Changing a nanobody's interface with an armadillo repeat protein

The target was an armadillo repeat-containing protein from the fish group Percomorphaceae, or possibly one domain of it. The site lay near its C-terminal end, on helices and adjoining loops.

Target sequence: MNTGSDAKLKKPEMWRKGSSEGSDRFEYLQTLVTEFQDTDSEEAKEQVLANLANFAYDPKNMEYLRELQVTDLFLDMLTEENDNFVEFGMGGLCNLSMDPECRDIILQSNGISLVTNCLSSQREETVLSAITTLMNLTTPSSRSEITVPAILQCMLRFSLSESPRLRNLAAVFLQDCCTEEQVARAEQQMQGQQTAVGIPLPKD

Starting nanobody: QVQLVESGGALVQPGGSLRLSCAASGFTSPNVVLRWYRQAPGKEREWVAGMLSLTGETSYEDSVKGRFTISRDDARNTVYLQMNSLKPEDTAVYYCNVGTGDKYWGQGTQVTVSS

Modelled complex:
């Protein structure tokens, strides 16, 4: 007898229990992932992504989210046209990147490149999440891929931002992830690109 | 040892001008980001101006735009803040900061704008 029709029934009512117990929490998160995959509603997808990103804030959920491949889901959101998808995905990755195993998944999945592209977002929250994620992804083995001139030049420009949040976070990145020599070299490359005829631009 | 020494603070009338100096010494590598902050009584320290040392790109807090100018003297390793059209609201202790973060601070220099 085929019982596959049970998969089409209403969601389990385990939500109303409010429990954070192990198997109840995993099943609830699995229901959220399934809803994202099944719904045609863009607004419902946005709400599910926001909820998943919030659950990624709590370290107790990290094993469940890894097993449900939520890290990969958030990475997929970074190239979407919907700015809410990108923001919630980037925020979710920022939260997951605090966990060493999720961090390794992100690093192995071309995550540095995908997160770096979010630095050009028009949304400050997305940019802040991207900067924080790059800092969390910085390990002895990944540092050379992160502290490249293009990223450091973005951080130098952000360090002059009129936004206090963006300015301060970029300053922390430059202080904690980079050597002074790397930062100086990145600025020298910016200066070389500013002159078309080899004459330095006036500084004042 | 790393040292930052601010100077040039004074009592001045509204509409007046001052130039603050920040002498930096003891650094082993170029200082890339140059910044000025200020702290008024009872307030948090706030950013005033910043500059990239090589490109010369600058940015200012809204309330000082057009009145204040950050600059540097490469030969003396000194950062300046030229302050024009001073207002009573500019009264504060002014601090410079150099480097890639907020690691090194000087003692500050007092600016008082009063009739």

Both chains are numbered sequentially, without an antibody numbering scheme. The target's site combined hydrophobic residues (Leu156, Leu160, Leu174, Val183) with charged and polar ones (Arg157, Gln175, Glu180, Glu187). The binder reached it with its three complementarity-determining loops, CDR1 to CDR3, and part of its framework. All structures were modelled, and the effect of each substitution was inferred from a computed assessment of the interface, not measured. Each round altered the best design so far, called the template.

Round 1 made L54R in CDR2. The binder's Leu54 had rested against the target's Glu187 and Gln188, its backbone hydrogen-bonding to Glu187 and Gln191. The variant was predicted to bind better and became the template. Arg54 kept these contacts except the bond to Gln191. A positive charge near Glu187 may have helped, although no salt bridge appeared.

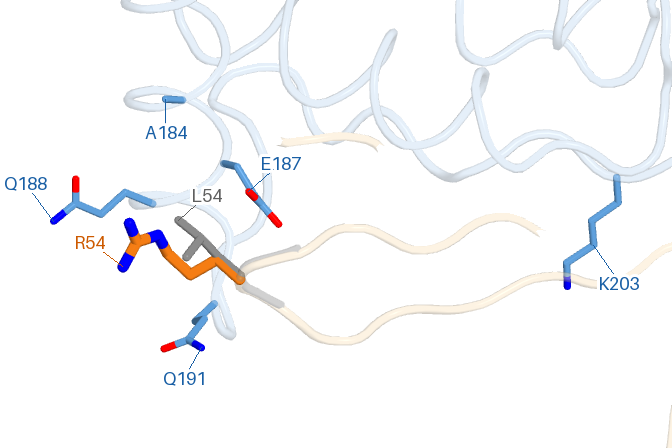
L54R near the target's Glu187, Gln188 and Gln191, with the old side chain gray, the new one orange and target residues blue. In every panel, a dashed line is a polar contact in that particular model; some don't hold up in repeat predictions, and the text doesn't count them.

Round 2 tried S53K next door, where the binder's serine had bonded to the target's Glu187 through both backbone and hydroxyl. It came out far behind in the prediction. Lys53 retained only the backbone bond, and the binder's Thr100 lost touch with the target's Leu174. A short hydrogen-bond donor apparently suited this spot better than a long, positively charged one.

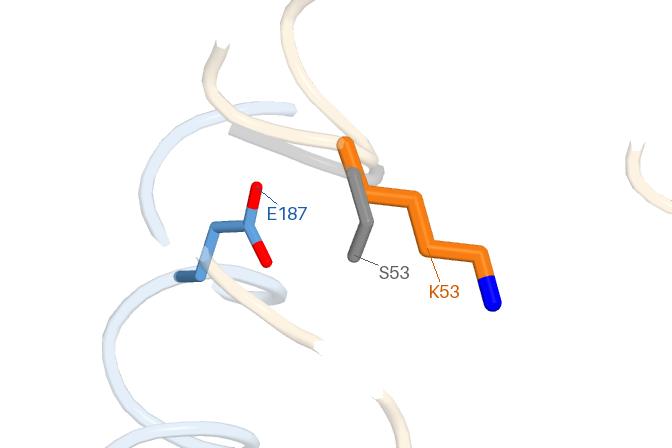
S53K beside the target's Glu187.

Round 3 combined V32Y/S59N. Val32, in CDR1, had nestled among the target's Leu156, Val183, Ala184 and Glu187, while Ser59, in CDR2, lay against the target's Leu160 and bonded to its backbone. The pair was predicted to bind far worse. Asn59 preserved the serine's contacts, but Tyr32 traded Ala184 and Glu187 for Glu180, and the binder's Thr100 lost the target's Leu174 and Val183. The bulky ring may have displaced CDR3, though neither substitution was tested alone.

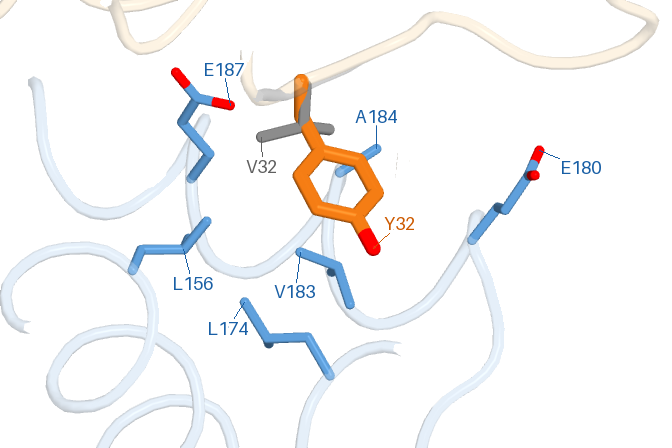
V32Y among the target's Leu156, Glu180, Val183, Ala184 and Glu187.

In round 4, T100F replaced the CDR3 threonine that sat against the target's Leu174 and Val183. The prediction put it behind the template. Phe100 kept both contacts and added the target's Gln175, to which the binder's Gly101 also formed a backbone bond. These gains do not explain the result; perhaps the ring was too large to settle comfortably.

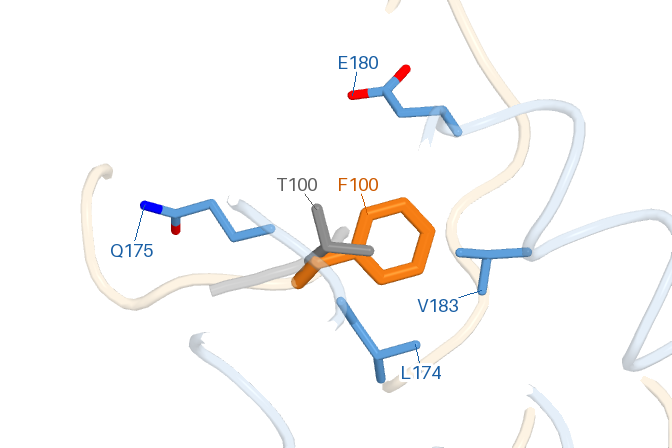
T100F with the target's Leu174, Gln175, Glu180 and Val183.

Round 5 introduced S29N/G50Y. Ser29, in CDR1, had contacted the target's Glu180, and Gly50, in CDR2, had just grazed the target's Leu160. Predicted binding was far worse, and the binder could not be placed reliably. Tyrosine in a space left by glycine could have caused crowding, but its effect could not be separated from the asparagine's.

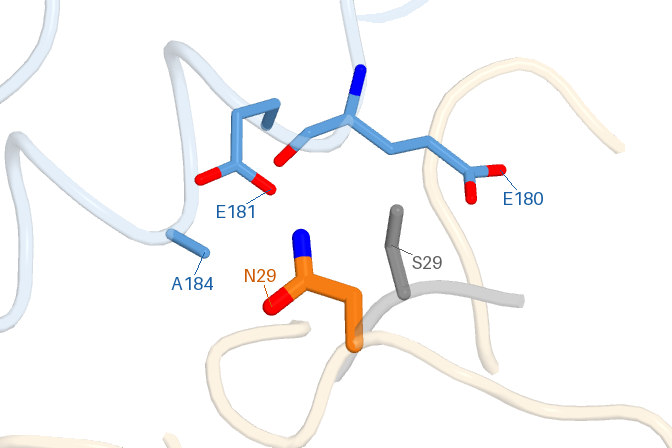
S29N near the target's Glu180, Glu181 and Ala184, with the variant laid onto the template's pose.

Round 6 made R54Q, replacing the arginine that lay along the target's Glu187 and Gln188 and bonded to Glu187 through its backbone. This variant fell far behind in the prediction. Gln54 kept Glu187 and exchanged Gln188 for Gln191, regaining a backbone bond there, while the binder's Leu52 lost the target's Met190. With arginine ahead of both leucine and glutamine, positive charge seemed more useful here than the extra bond.

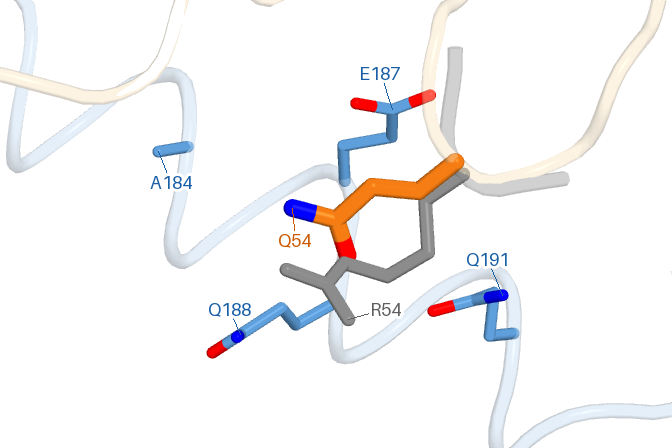
R54Q near the target's Glu187, Gln188 and Gln191.

Round 7 tested S29G, removing the side chain that met the target's Glu180. It was predicted to bind worse. Gly29 made no consistent contact with the target, so the cost probably came from that lost contact, a more flexible CDR1, or both.

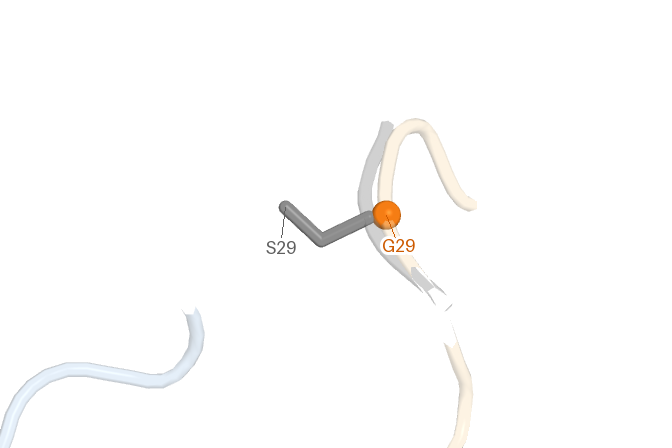
S29G with the old binder laid onto the new pose and no target residue close enough to draw.

Round 8 paired V32M/D102S. Val32 had occupied its niche by the target's Leu156, Val183, Ala184 and Glu187, whereas Asp102, in CDR3, only brushed the target's Gln175. The design came out far behind in the prediction, with no dependable binding arrangement. Methionine may have been too long for the niche, but the serine could also have contributed.

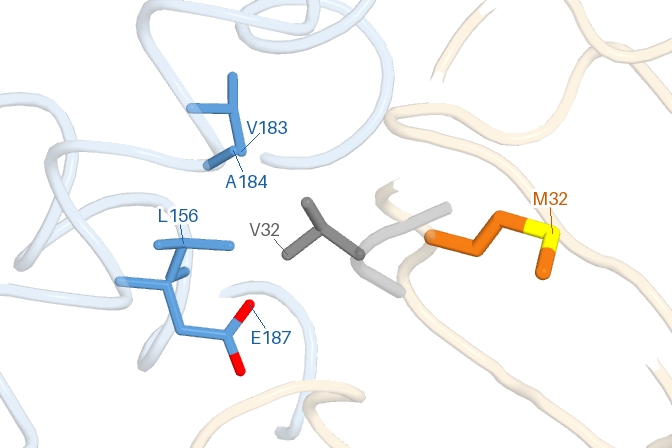
V32M with the target's Leu156, Val183, Ala184 and Glu187.

Round 9 applied G50P to the glycine at the fringe of the target's Leu160. The variant was predicted to bind far worse, and its position on the target was uncertain. Proline restricts the backbone and removes an amide hydrogen, so it may have distorted the strand leading into CDR2. A residue with little target contact can still matter to the binder's shape.

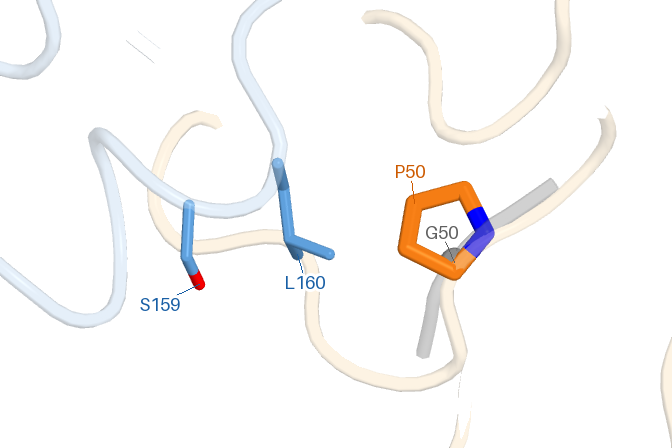
G50P near the target's Ser159 and Leu160, with the variant laid onto the template's pose.

In round 10, L52G removed a CDR2 leucine that bridged the target's Leu156, Leu160 and Met190. The prediction left it far behind and offered no trustworthy complex. Glycine presumably left this hydrophobic patch uncovered and loosened the loop.

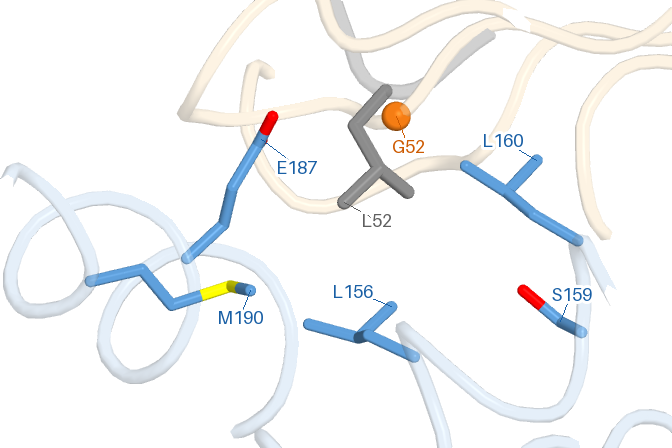
L52G by the target's Leu156, Leu160 and Met190, with the variant laid onto the template's pose.

Round 11 made G101K in CDR3, where glycine had only skimmed the target's Ala171 and Gln175. Predicted binding was about the same, so the template stayed. Lys101 leaned on Gln175 and bonded to its backbone. The binder's Thr100 gained hydrogen bonds to the target's Glu180, while its Thr55 lost the target's Met190. The position seemed to have room for lysine, but the added contacts brought no net benefit.

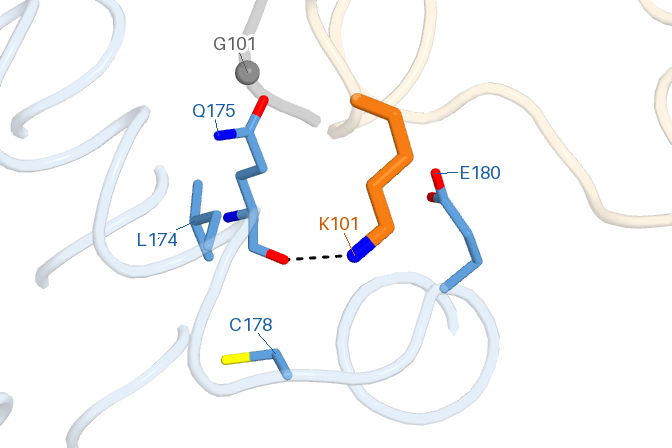
G101K near the target's Leu174, Gln175 and Glu180, with the old binder laid onto the new pose.

Round 12 tried E57Y, changing a CDR2 glutamate that rested on the target's Leu160. It was predicted to bind worse. Tyr57 met the target's Arg157 and Leu201 instead, and the binder's Arg54 gained a backbone bond to the target's Gln191. The rigid ring may have been unable to keep a useful contact with Leu160.

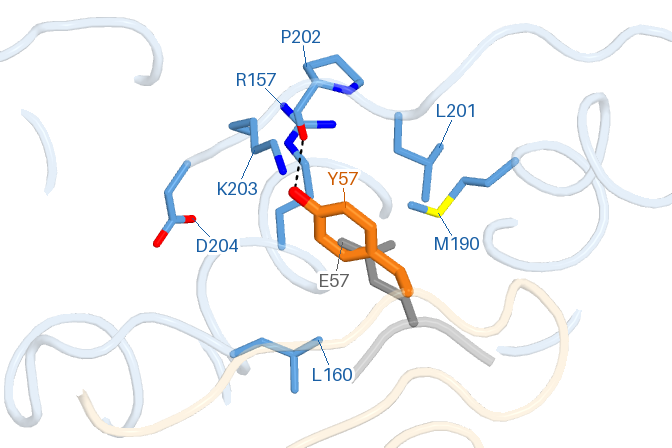
E57Y with the target's Arg157, Leu160 and Leu201.

Round 13 made T100S, trimming a methyl group from the residue against the target's Leu174 and Val183. It came out ahead in the prediction and became the template, alongside Arg54. Ser100 kept Leu174 and bonded to the target's Glu180 through backbone and hydroxyl, although the Val183 contact lapsed, as did the one between the binder's Thr55 and the target's Met190. The smaller residue may have seated more easily, since similar bonds from threonine in round 11 had come with no net gain.

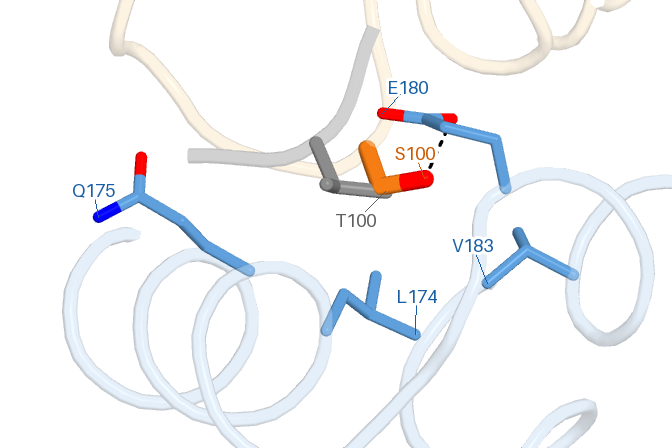
T100S with the target's Leu174, Glu180 and Val183.

Round 14 followed with S100A, removing the hydroxyl from the serine that touched the target's Leu174 and bonded to Glu180. The two designs finished roughly level in the prediction, and serine was retained. Ala100 kept Leu174 and the backbone bond to Glu180, and also touched Val183. Small size therefore seemed to matter more than the hydroxyl.

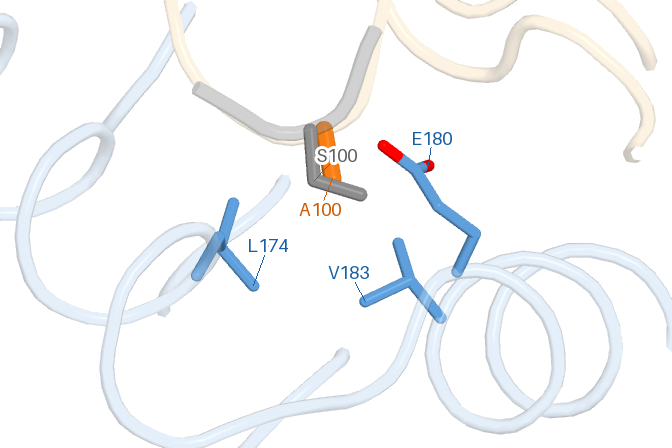
S100A with the target's Leu174, Glu180 and Val183.

Round 15 put L52D at the leucine spanning the target's Leu156, Leu160 and Met190. The variant was predicted to bind far worse, and no convincing docked structure emerged. Burying a carboxylate among nonpolar groups is costly, and aspartate, like glycine, probably failed to supply the hydrophobic cover that leucine gave.

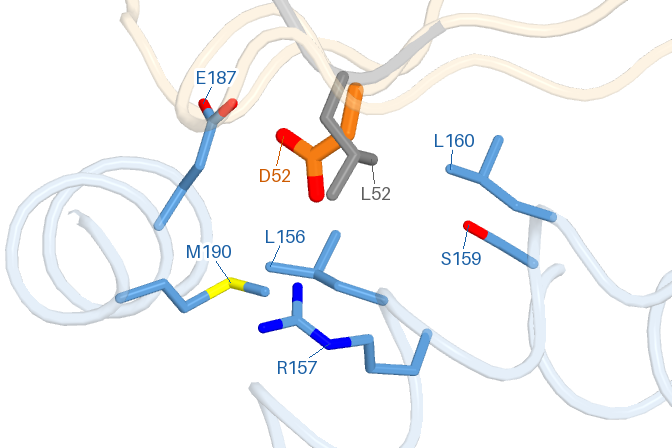
L52D by the target's Leu156, Leu160 and Met190, with the variant laid onto the template's pose.

Round 16 tested G99I at a CDR3 glycine in faint contact with the target's Glu180. It trailed the template in the prediction. Ile99 reached the target's Ala171, Leu174 and Gln175, but the binder's Ser100 lost both Leu174 and its backbone bond to Glu180. The branched side chain appeared to gain its contacts at its neighbor's expense.

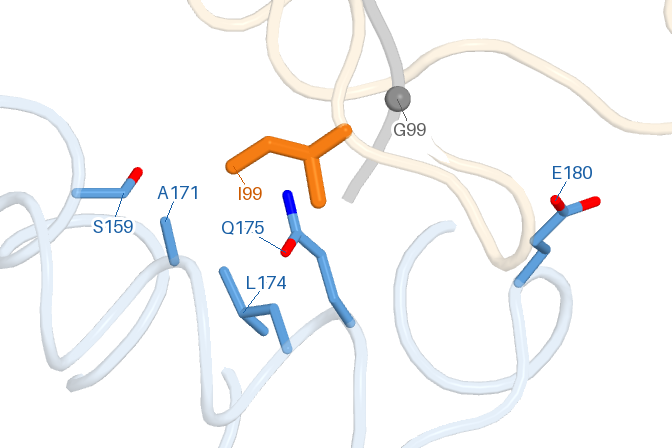
G99I with the target's Ala171, Leu174, Gln175 and Glu180.

Round 17 joined E57M/D102L. In this template Glu57 formed a salt bridge with the target's Arg157, and Asp102 lightly touched the target's Gln175. The pair was predicted to bind better and was carried forward. Met57 gave up the salt bridge and lay against the target's Leu160 and Gln193, while Leu102 met the target's Ala171 and bonded to Gln175 through its backbone. Flexible methionine may have fitted Leu160 where tyrosine had not, and leucine added nonpolar contact, but neither could be credited alone.

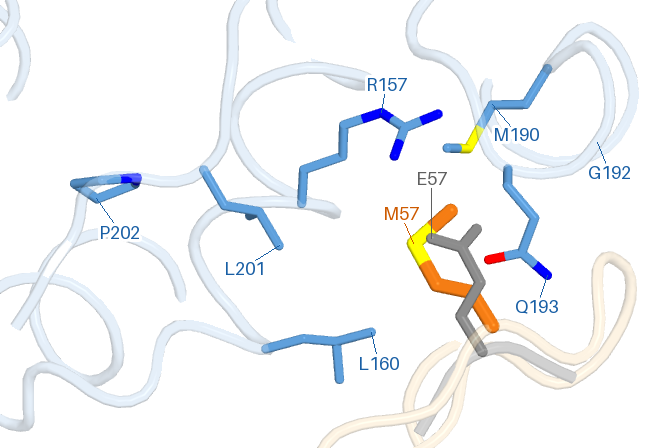
E57M with the target's Arg157, Leu160 and Gln193.

Round 18 combined V32H/S59Y. Val32 had sat against the target's Val183, Ala184 and Glu187, and Ser59 still touched the target's Leu160 and bonded to its backbone. The result was far behind in the prediction, with the binder's placement unresolved. Either ring could have crowded a space suited to a small residue.

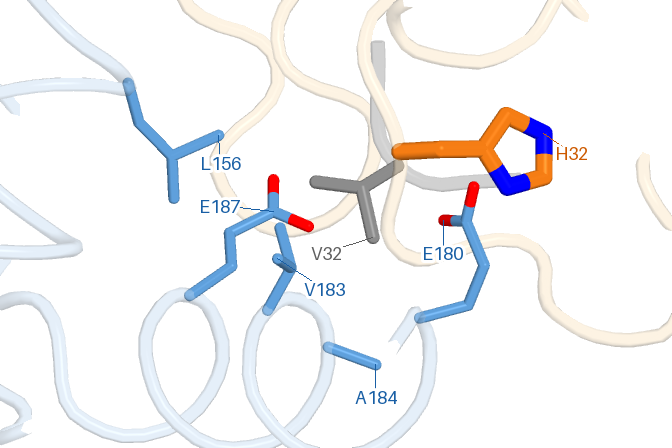
V32H near the target's Val183, Ala184 and Glu187, with the variant laid onto the template's pose.

The best design was the round 17 template, carrying L54R/E57M/T100S/D102L. It was predicted to bind far better than the starting nanobody, and its interface was modelled with confidence.

Best design: QVQLVESGGALVQPGGSLRLSCAASGFTSPNVVLRWYRQAPGKEREWVAGMLSRTGMTSYEDSVKGRFTISRDDARNTVYLQMNSLKPEDTAVYYCNVGSGLKYWGQGTQVTVSS

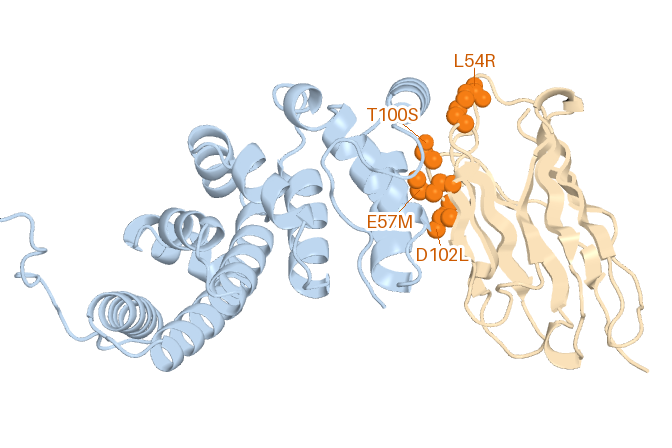
The whole final complex, with the target pale blue, the binder pale orange and side chains that differ from the start as orange spheres.

The predictions favored a binder that covered the target's hydrophobic patches without crowding them. In CDR2, that meant leucine at position 52 over the target's Leu156, Leu160 and Met190, and backbone bonds from positions 53 to 55 to the target's Glu187, with serine at 53 and positively charged arginine at 54. In CDR3, it meant serine or alanine at 100, beside the target's Leu174, Val183 and Glu180. Nonpolar Met57 and Leu102 were favored as a pair, and Ser29 was worth keeping by the target's Glu180. The framework's Trp47 against the target's Arg167, and its Lys65 salt bridge to the target's Glu162, persisted but went untested.

The predictions argued against glycine or aspartate at binder position 52, lysine at 53, glutamine at 54, proline at 50, tyrosine at 57, glycine at 29 and bulky residues at 99 or 100. Compact Val32 and Ser59 also looked safest left alone, although their larger replacements were only tested in pairs.